Interviewer: The target is a flavodoxin-like domain-containing protein from Bacillota: MRVLIMHSGEGKIADLAQSLQRSFEKEGSRADLVSAAEGSTPISSAPYDLVCLLSSFSGLFKPKVPVEIDNILKRCTRLEGKKGAAFVPAKLGSTKALRLLMSLMERQGMIVDYFSTLSSPADAQSAAQRLASTAR

The starting binder is a nanobody: EVQLVESGGGLVQAGGSLGLSCSASGLRMYTSDQGWYRQAPGKQREFVARIESYLIMKYADTVKGRFTISRDNAKNTVYLQMNSLKPEDTAVYYCSSMKVQAVHYWGQGTLVTVSS

Predicted starting complex, target first:
Amino acid sequence: MRVLIMHSGEGKIADLAQSLQRSFEKEGSRADLVSAAEGSTPISSAPYDLVCLLSSFSGLFKPKVPVEIDNILKRCTRLEGKKGAAFVPAKLGSTKALRLLMSLMERQGMIVDYFSTLSSPADAQSAAQRLASTAR
Amino acid sequence: EVQLVESGGGLVQAGGSLGLSCSASGLRMYTSDQGWYRQAPGKQREFVARIESYLIMKYADTVKGRFTISRDNAKNTVYLQMNSLKPEDTAVYYCSSMKVQAVHYWGQGTLVTVSS
């Protein structure tokens, strides 16, 4: 399958996004990375079977994601009906942050089929394996 | 084996109301999130409503104020009450169950037709 991985662009988040890309490639998929911190170029999701969104967050009671996440979702076209997966780092507040990220994707018309925390290359490998097995 | 079965679909006139049910076997709904989704003919499937395991509810803007999601844990059933129905609400309605790092389960759907 073809996977688009959009991420918030911070150093550790970018490293996890690369790990996720490599993990999808180990499972026989093609995966492209796009940093939300980059550019204003429109992105079409049409060529992709799955769009992953990996974001940092701050706050415990009312988590926030970087404004770049809202911006990249607006730059991305043809998201209505697109399969999505949401990821945040594993830390205190992750559950609420995951559900915030899911809600942002759902506002774009996406169907979020998977959501999880990521903190290591091993976590990325586990996520890619599960997502690849559901895609057949 | 996990199964989700939707019921309650049918034909209703615009302005009317309809209640959908989704019963589960093979899992306990209170440990998961449940959602309602719909797919109109020739259109993409879209999110309608979600009830989280700790009872926070989310709605698509197009249904907010008209639709209500709820769950009865004792009956292992999630509901969608649909009021003030419009022809654009015509779709196959699907129920789903999911949690962090878990398999996403889907029902087979129930058809709702809203006539003008």

Where do they meet?

Designer: At a site combining the target's helix around Arg99 and Glu106 with its strand from Tyr114 to Thr117. The binder's CDR1 and CDR2 form salt bridges to the helix, CDR3 meets the strand, and the framework touches nearby loops. Numbering is sequential along each chain, without an antibody scheme. None of these binders has been made or tested; structures and outcomes alike are predictions.

Interviewer: What does the first trial, R50Y, do?

Designer: It is predicted to be strongly deleterious. The binder's Arg50, in CDR2, lies against target Met102, hydrogen-bonds to Ser103 and forms a salt bridge with Glu106. Tyrosine cannot supply that positive charge, which may be why the variant has no reliable placement.

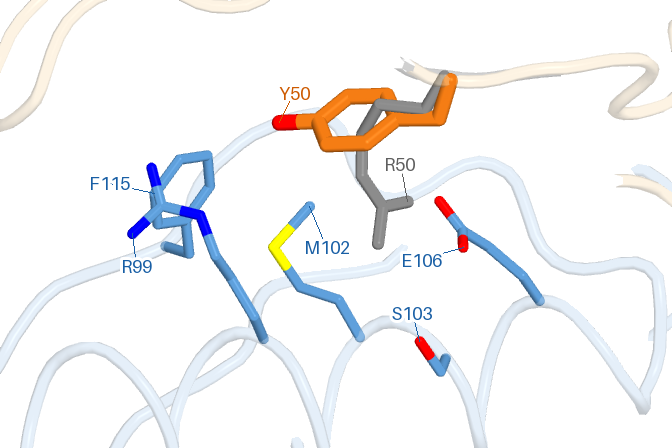
R50Y overlaid on the earlier pose, with the old side chain gray, the new one orange, and target residues including Met102, Ser103 and Glu106 blue. Here and below, any dashes link polar atoms that lie close in one sampled model; the text goes by what most predictions agree on, which may be fewer bonds.

Interviewer: And R28T with Q101R?

Designer: The pair is far inferior to the start by the score, and its docking is uncertain. Arg28 in CDR1 has no steady target contact, whereas Gln101 in CDR3 pairs backbones with target Phe115 and hydrogen-bonds to Ser116. That makes Q101R the likelier cause, though neither substitution is isolated.

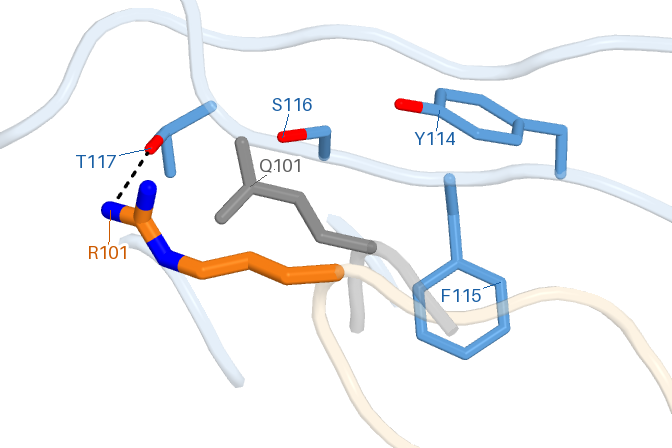
Q101R beside the target's Tyr114 to Thr117.

Interviewer: How about R50W with V103I?

Designer: The calculation heavily disfavors it and settles on no dependable complex. Val103 in CDR3 only grazes target Arg130. Tryptophan, like tyrosine, removes the charge facing target Glu106, which could be explanation enough.

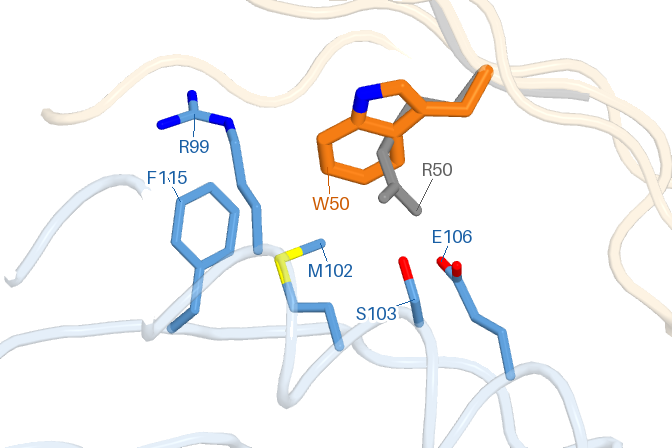
R50W overlaid on the earlier pose, near target Met102, Ser103 and Glu106.

Interviewer: What happens with S53F?

Designer: It outperforms the start in silico and becomes the current lead. Ser53 in CDR2 hardly reaches target Arg99, while phenylalanine rests against both Thr95 and Arg99. The ring probably covers their nonpolar portions: even arginine offers a hydrocarbon stretch to pack against.

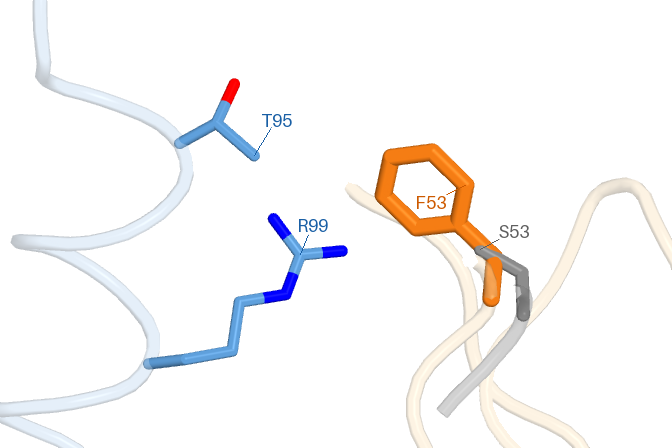
S53F with target Thr95 and Arg99.

Interviewer: What about adding M98I and V100I?

Designer: Together they are predicted to be beneficial, and both are kept. In CDR3, Ile98 retains methionine's contact with target Phe115 and adds Asp113. Ile100 retains valine's contacts with target Phe115 and Ser116 and also reaches Leu98. These branched hydrophobic side chains seem to fit snugly around the target's ring, though the credit cannot be divided.

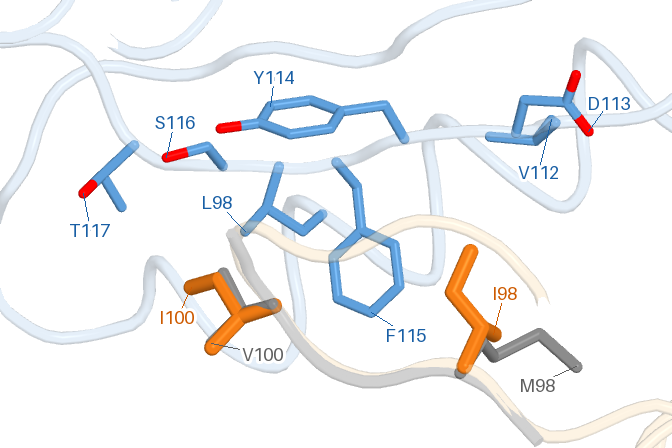
M98I and V100I around target Leu98, Asp113, Phe115 and Ser116.

Interviewer: How does V103F fare?

Designer: The calculation favors it, so it joins the current lead. The binder's Val103 at this point contacts target Thr134; phenylalanine reaches Tyr114, Arg130 and Leu131 as well. The larger ring appears to fill space between the target's strand and a second helix.

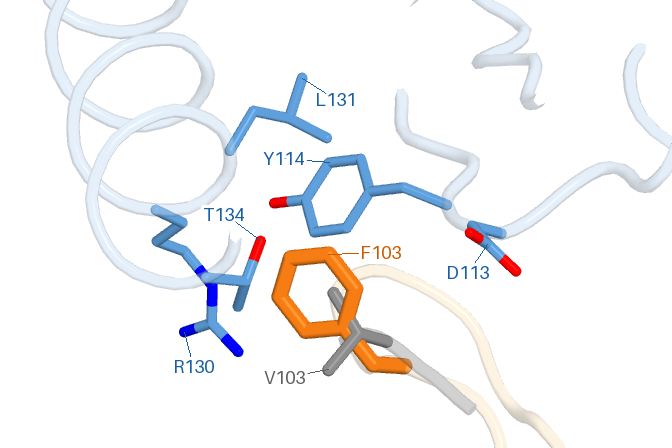
V103F among target Tyr114, Arg130, Leu131 and Thr134.

Interviewer: And F103I at that same position?

Designer: It underperforms badly in silico, so phenylalanine stays. Isoleucine keeps target Tyr114 and Thr134 but loses Arg130 and Leu131, and a contact gained between binder Trp106 and target Ile111 does not compensate. Hydrophobicity without the ring's reach seems insufficient.

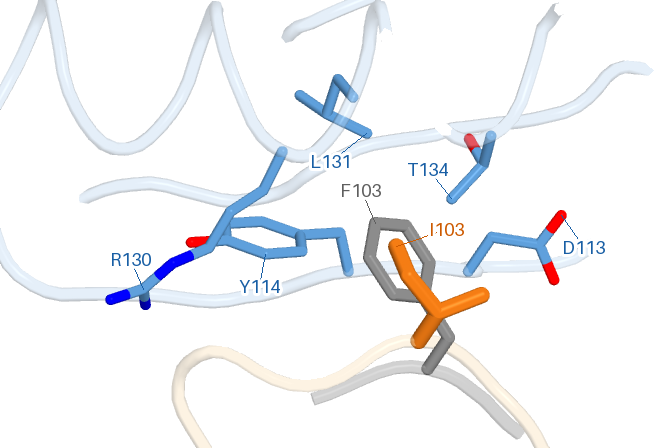
F103I among target Tyr114, Arg130, Leu131 and Thr134.

Interviewer: What comes of Y54L with I98Y?

Designer: By the score, it is far inferior to the current lead. Tyr54 in CDR2 brushes target Thr95, Lys96 and Arg99; leucine makes no lasting contact. Binder Tyr98 keeps target Phe115 but trades Asp113 for Met102. New polar contacts appear elsewhere, yet binder Arg50, Phe53 and Ile100 lose target Ser103, Thr95 and Ser116, respectively. The pair may shift the whole interface.

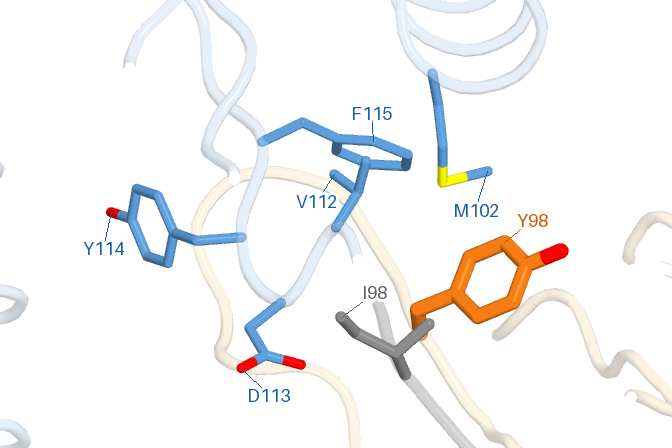
I98Y near target Met102, Asp113 and Phe115.

Interviewer: What does I100W do?

Designer: This substitution is predicted to be highly deleterious. Tryptophan keeps target Leu98 and Phe115 and exchanges Ser116 for Thr95, while binder Phe53 loses both target Thr95 and Arg99. The bulky ring plausibly crowds out its neighbor.

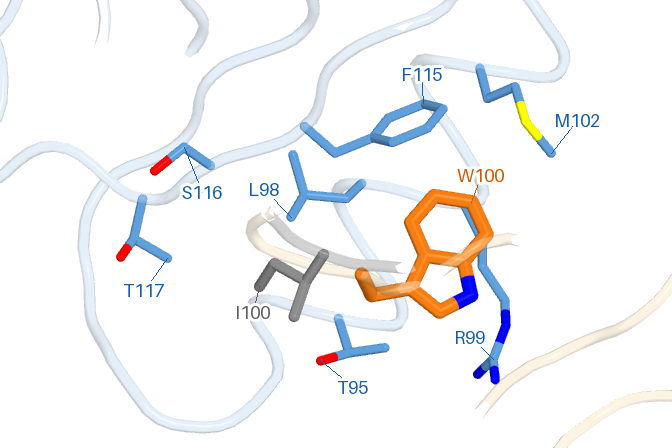
I100W near target Thr95, Leu98, Phe115 and Ser116.

Interviewer: And H104Y?

Designer: It is strongly disfavored by the calculation. His104 in CDR3 hydrogen-bonds to the backbone of target Val112 and sits against Asp113. With tyrosine the binder cannot be placed reliably, perhaps because the longer side chain cannot reproduce that bond's geometry.

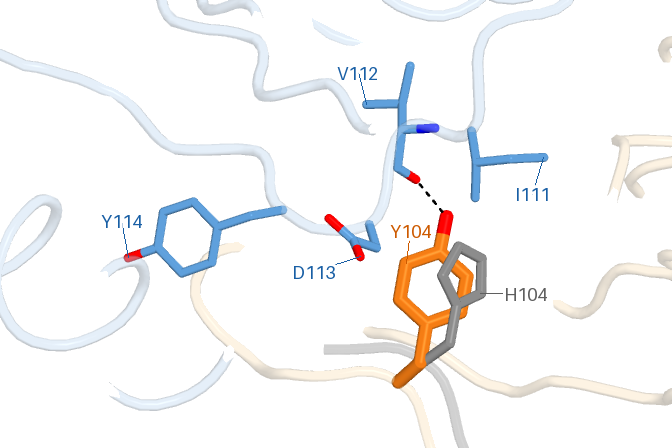
H104Y beside the target's Ile111 to Tyr114.

Interviewer: How do Y54G and H104E do together?

Designer: They underperform by a wide margin in silico, leaving the docking unresolved. Glycine removes the binder's lightly touching Tyr54 ring, and glutamate would put a negative charge beside target Asp113. Either could contribute.

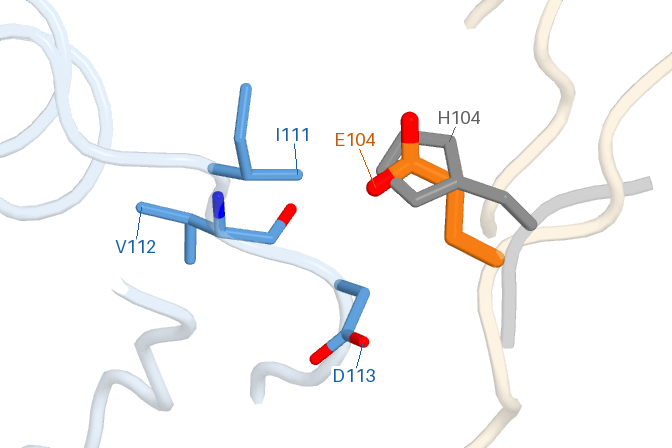
H104E with target Ile111, Val112 and Asp113.

Interviewer: What about D33N with Y54I?

Designer: That variant is much inferior by the score. Asp33 in CDR1 forms a salt bridge with target Arg99, whereas neutral asparagine merely skims Phe115. Target Arg99 gains contact with binder Ile54 and a bridge to binder Glu52, but binder Arg50, Phe53 and Ile100 each lose an interaction. The new contacts apparently cannot replace the old arrangement.

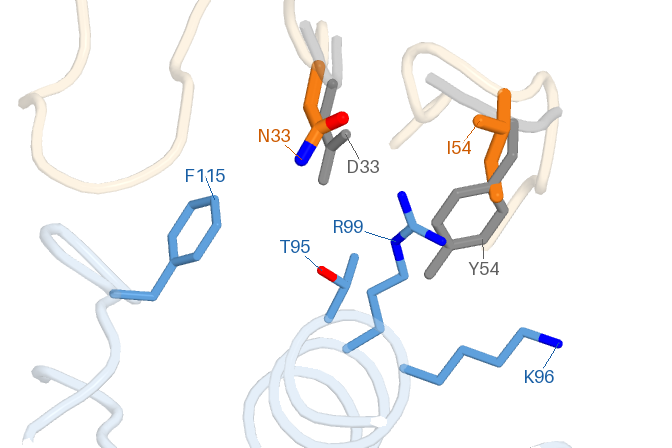
D33N and Y54I with target Thr95, Lys96, Arg99 and Phe115.

Interviewer: And D33G with Q101E?

Designer: A large deleterious effect is predicted, with no trustworthy structure for the complex. Glycine cannot bridge to target Arg99, and glutamate adds charge where binder Gln101 hydrogen-bonds with target Phe115, Ser116 and Arg130. The trial does not separate these effects.

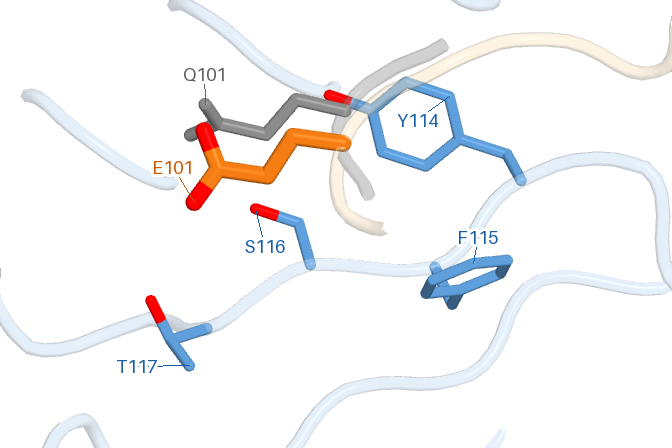
Q101E beside the target's Tyr114 to Thr117.

Interviewer: What is the result for R50E?

Designer: The calculation sharply disfavors it and finds no convincing orientation. Glutamate would face target Glu106 with a like charge. Like tyrosine and tryptophan, it removes the cation, suggesting that the salt bridge matters.

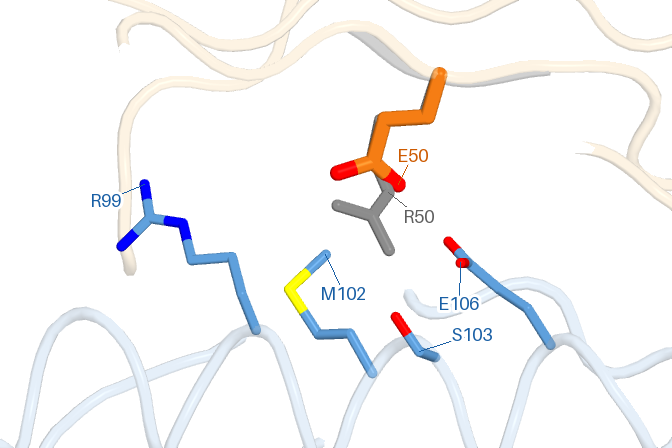
R50E overlaid on the earlier pose, near target Arg99, Met102, Ser103 and Glu106.

Interviewer: How does A102G with H104E compare?

Designer: It greatly underperforms the current lead in silico, and its placement is uncertain. Ala102 in CDR3 only brushes target Asp113, Tyr114 and Arg130, but glycine could loosen the loop. Repulsion between binder Glu104 and target Asp113 is again plausible, although H104E is not examined alone.

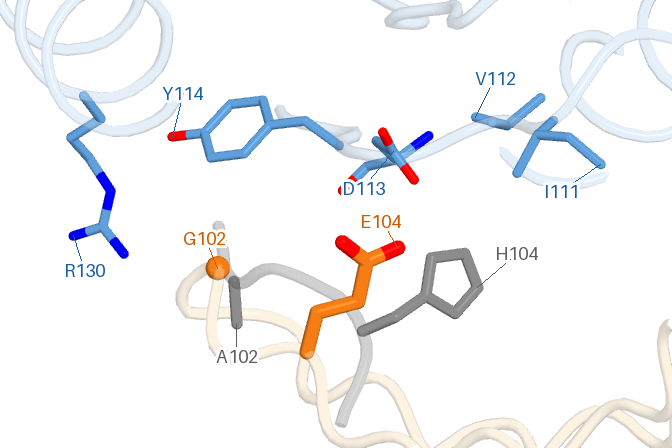
A102G and H104E overlaid on the earlier pose, near target Val112, Asp113, Tyr114 and Arg130.

Interviewer: What about D33E?

Designer: It is far inferior by the score. Glutamate preserves the charge that pairs with target Arg99, yet no well-defined complex emerges. One extra methylene may be enough to spoil the fit.

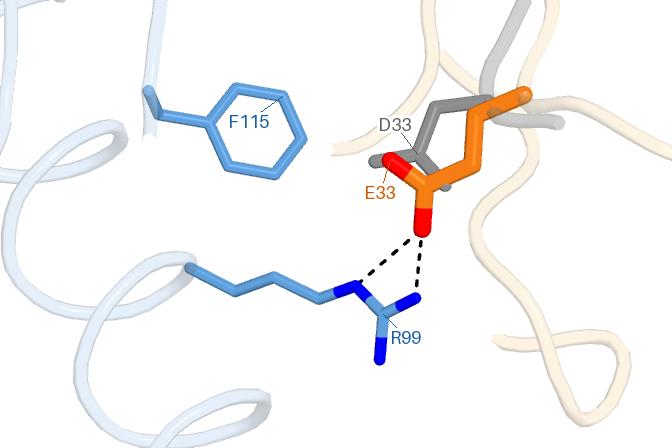
D33E with target Arg99 and Phe115.

Interviewer: And D33K with F53L?

Designer: The combination is predicted to be severely deleterious, with no dependable docking. Lysine would confront target Arg99 with another positive charge, while leucine removes the ring covering Thr95 and Arg99. Both may hurt.

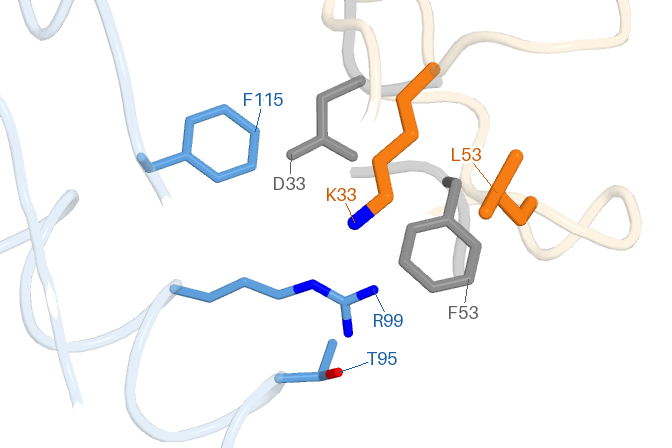
D33K and F53L with target Thr95, Arg99 and Phe115.

Interviewer: Which design comes out best overall?

Designer: The one carrying S53F, M98I, V100I and V103F. It is far superior to the start by the score, and its interface is confidently predicted.

Its sequence is: EVQLVESGGGLVQAGGSLGLSCSASGLRMYTSDQGWYRQAPGKQREFVARIEFYLIMKYADTVKGRFTISRDNAKNTVYLQMNSLKPEDTAVYYCSSIKIQAFHYWGQGTLVTVSS

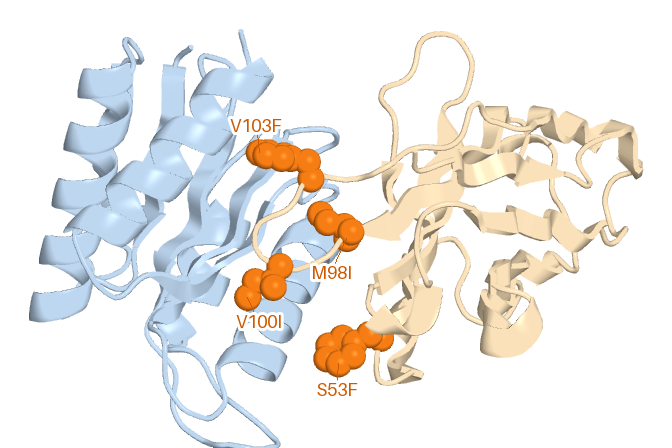
The final complex, with the target pale blue, the binder pale orange and side chains differing from the start as orange spheres.

Interviewer: So what does this target want from a binder?

Designer: The predictions favor matched charges along the helix: binder Asp33 opposite target Arg99, where length appears to matter too, and binder Arg50 opposite target Glu106. Along the strand and adjoining loop, they favor keeping the binder's hydrogen-bonding Gln101 and His104.

Around those anchors, they favor hydrophobic side chains of the right size: binder Phe53 over target Thr95 and Arg99, the binder's Ile98 and Ile100 together around target Phe115, and binder Phe103 between target Tyr114 and the helix bearing Leu131.

They disfavor removing or reversing the anchoring charges, shrinking binder Phe103 to isoleucine, and putting tryptophan at binder position 100 or tyrosine at 104. Extra bulk seems to help where it reaches more of the target without displacing a neighbor.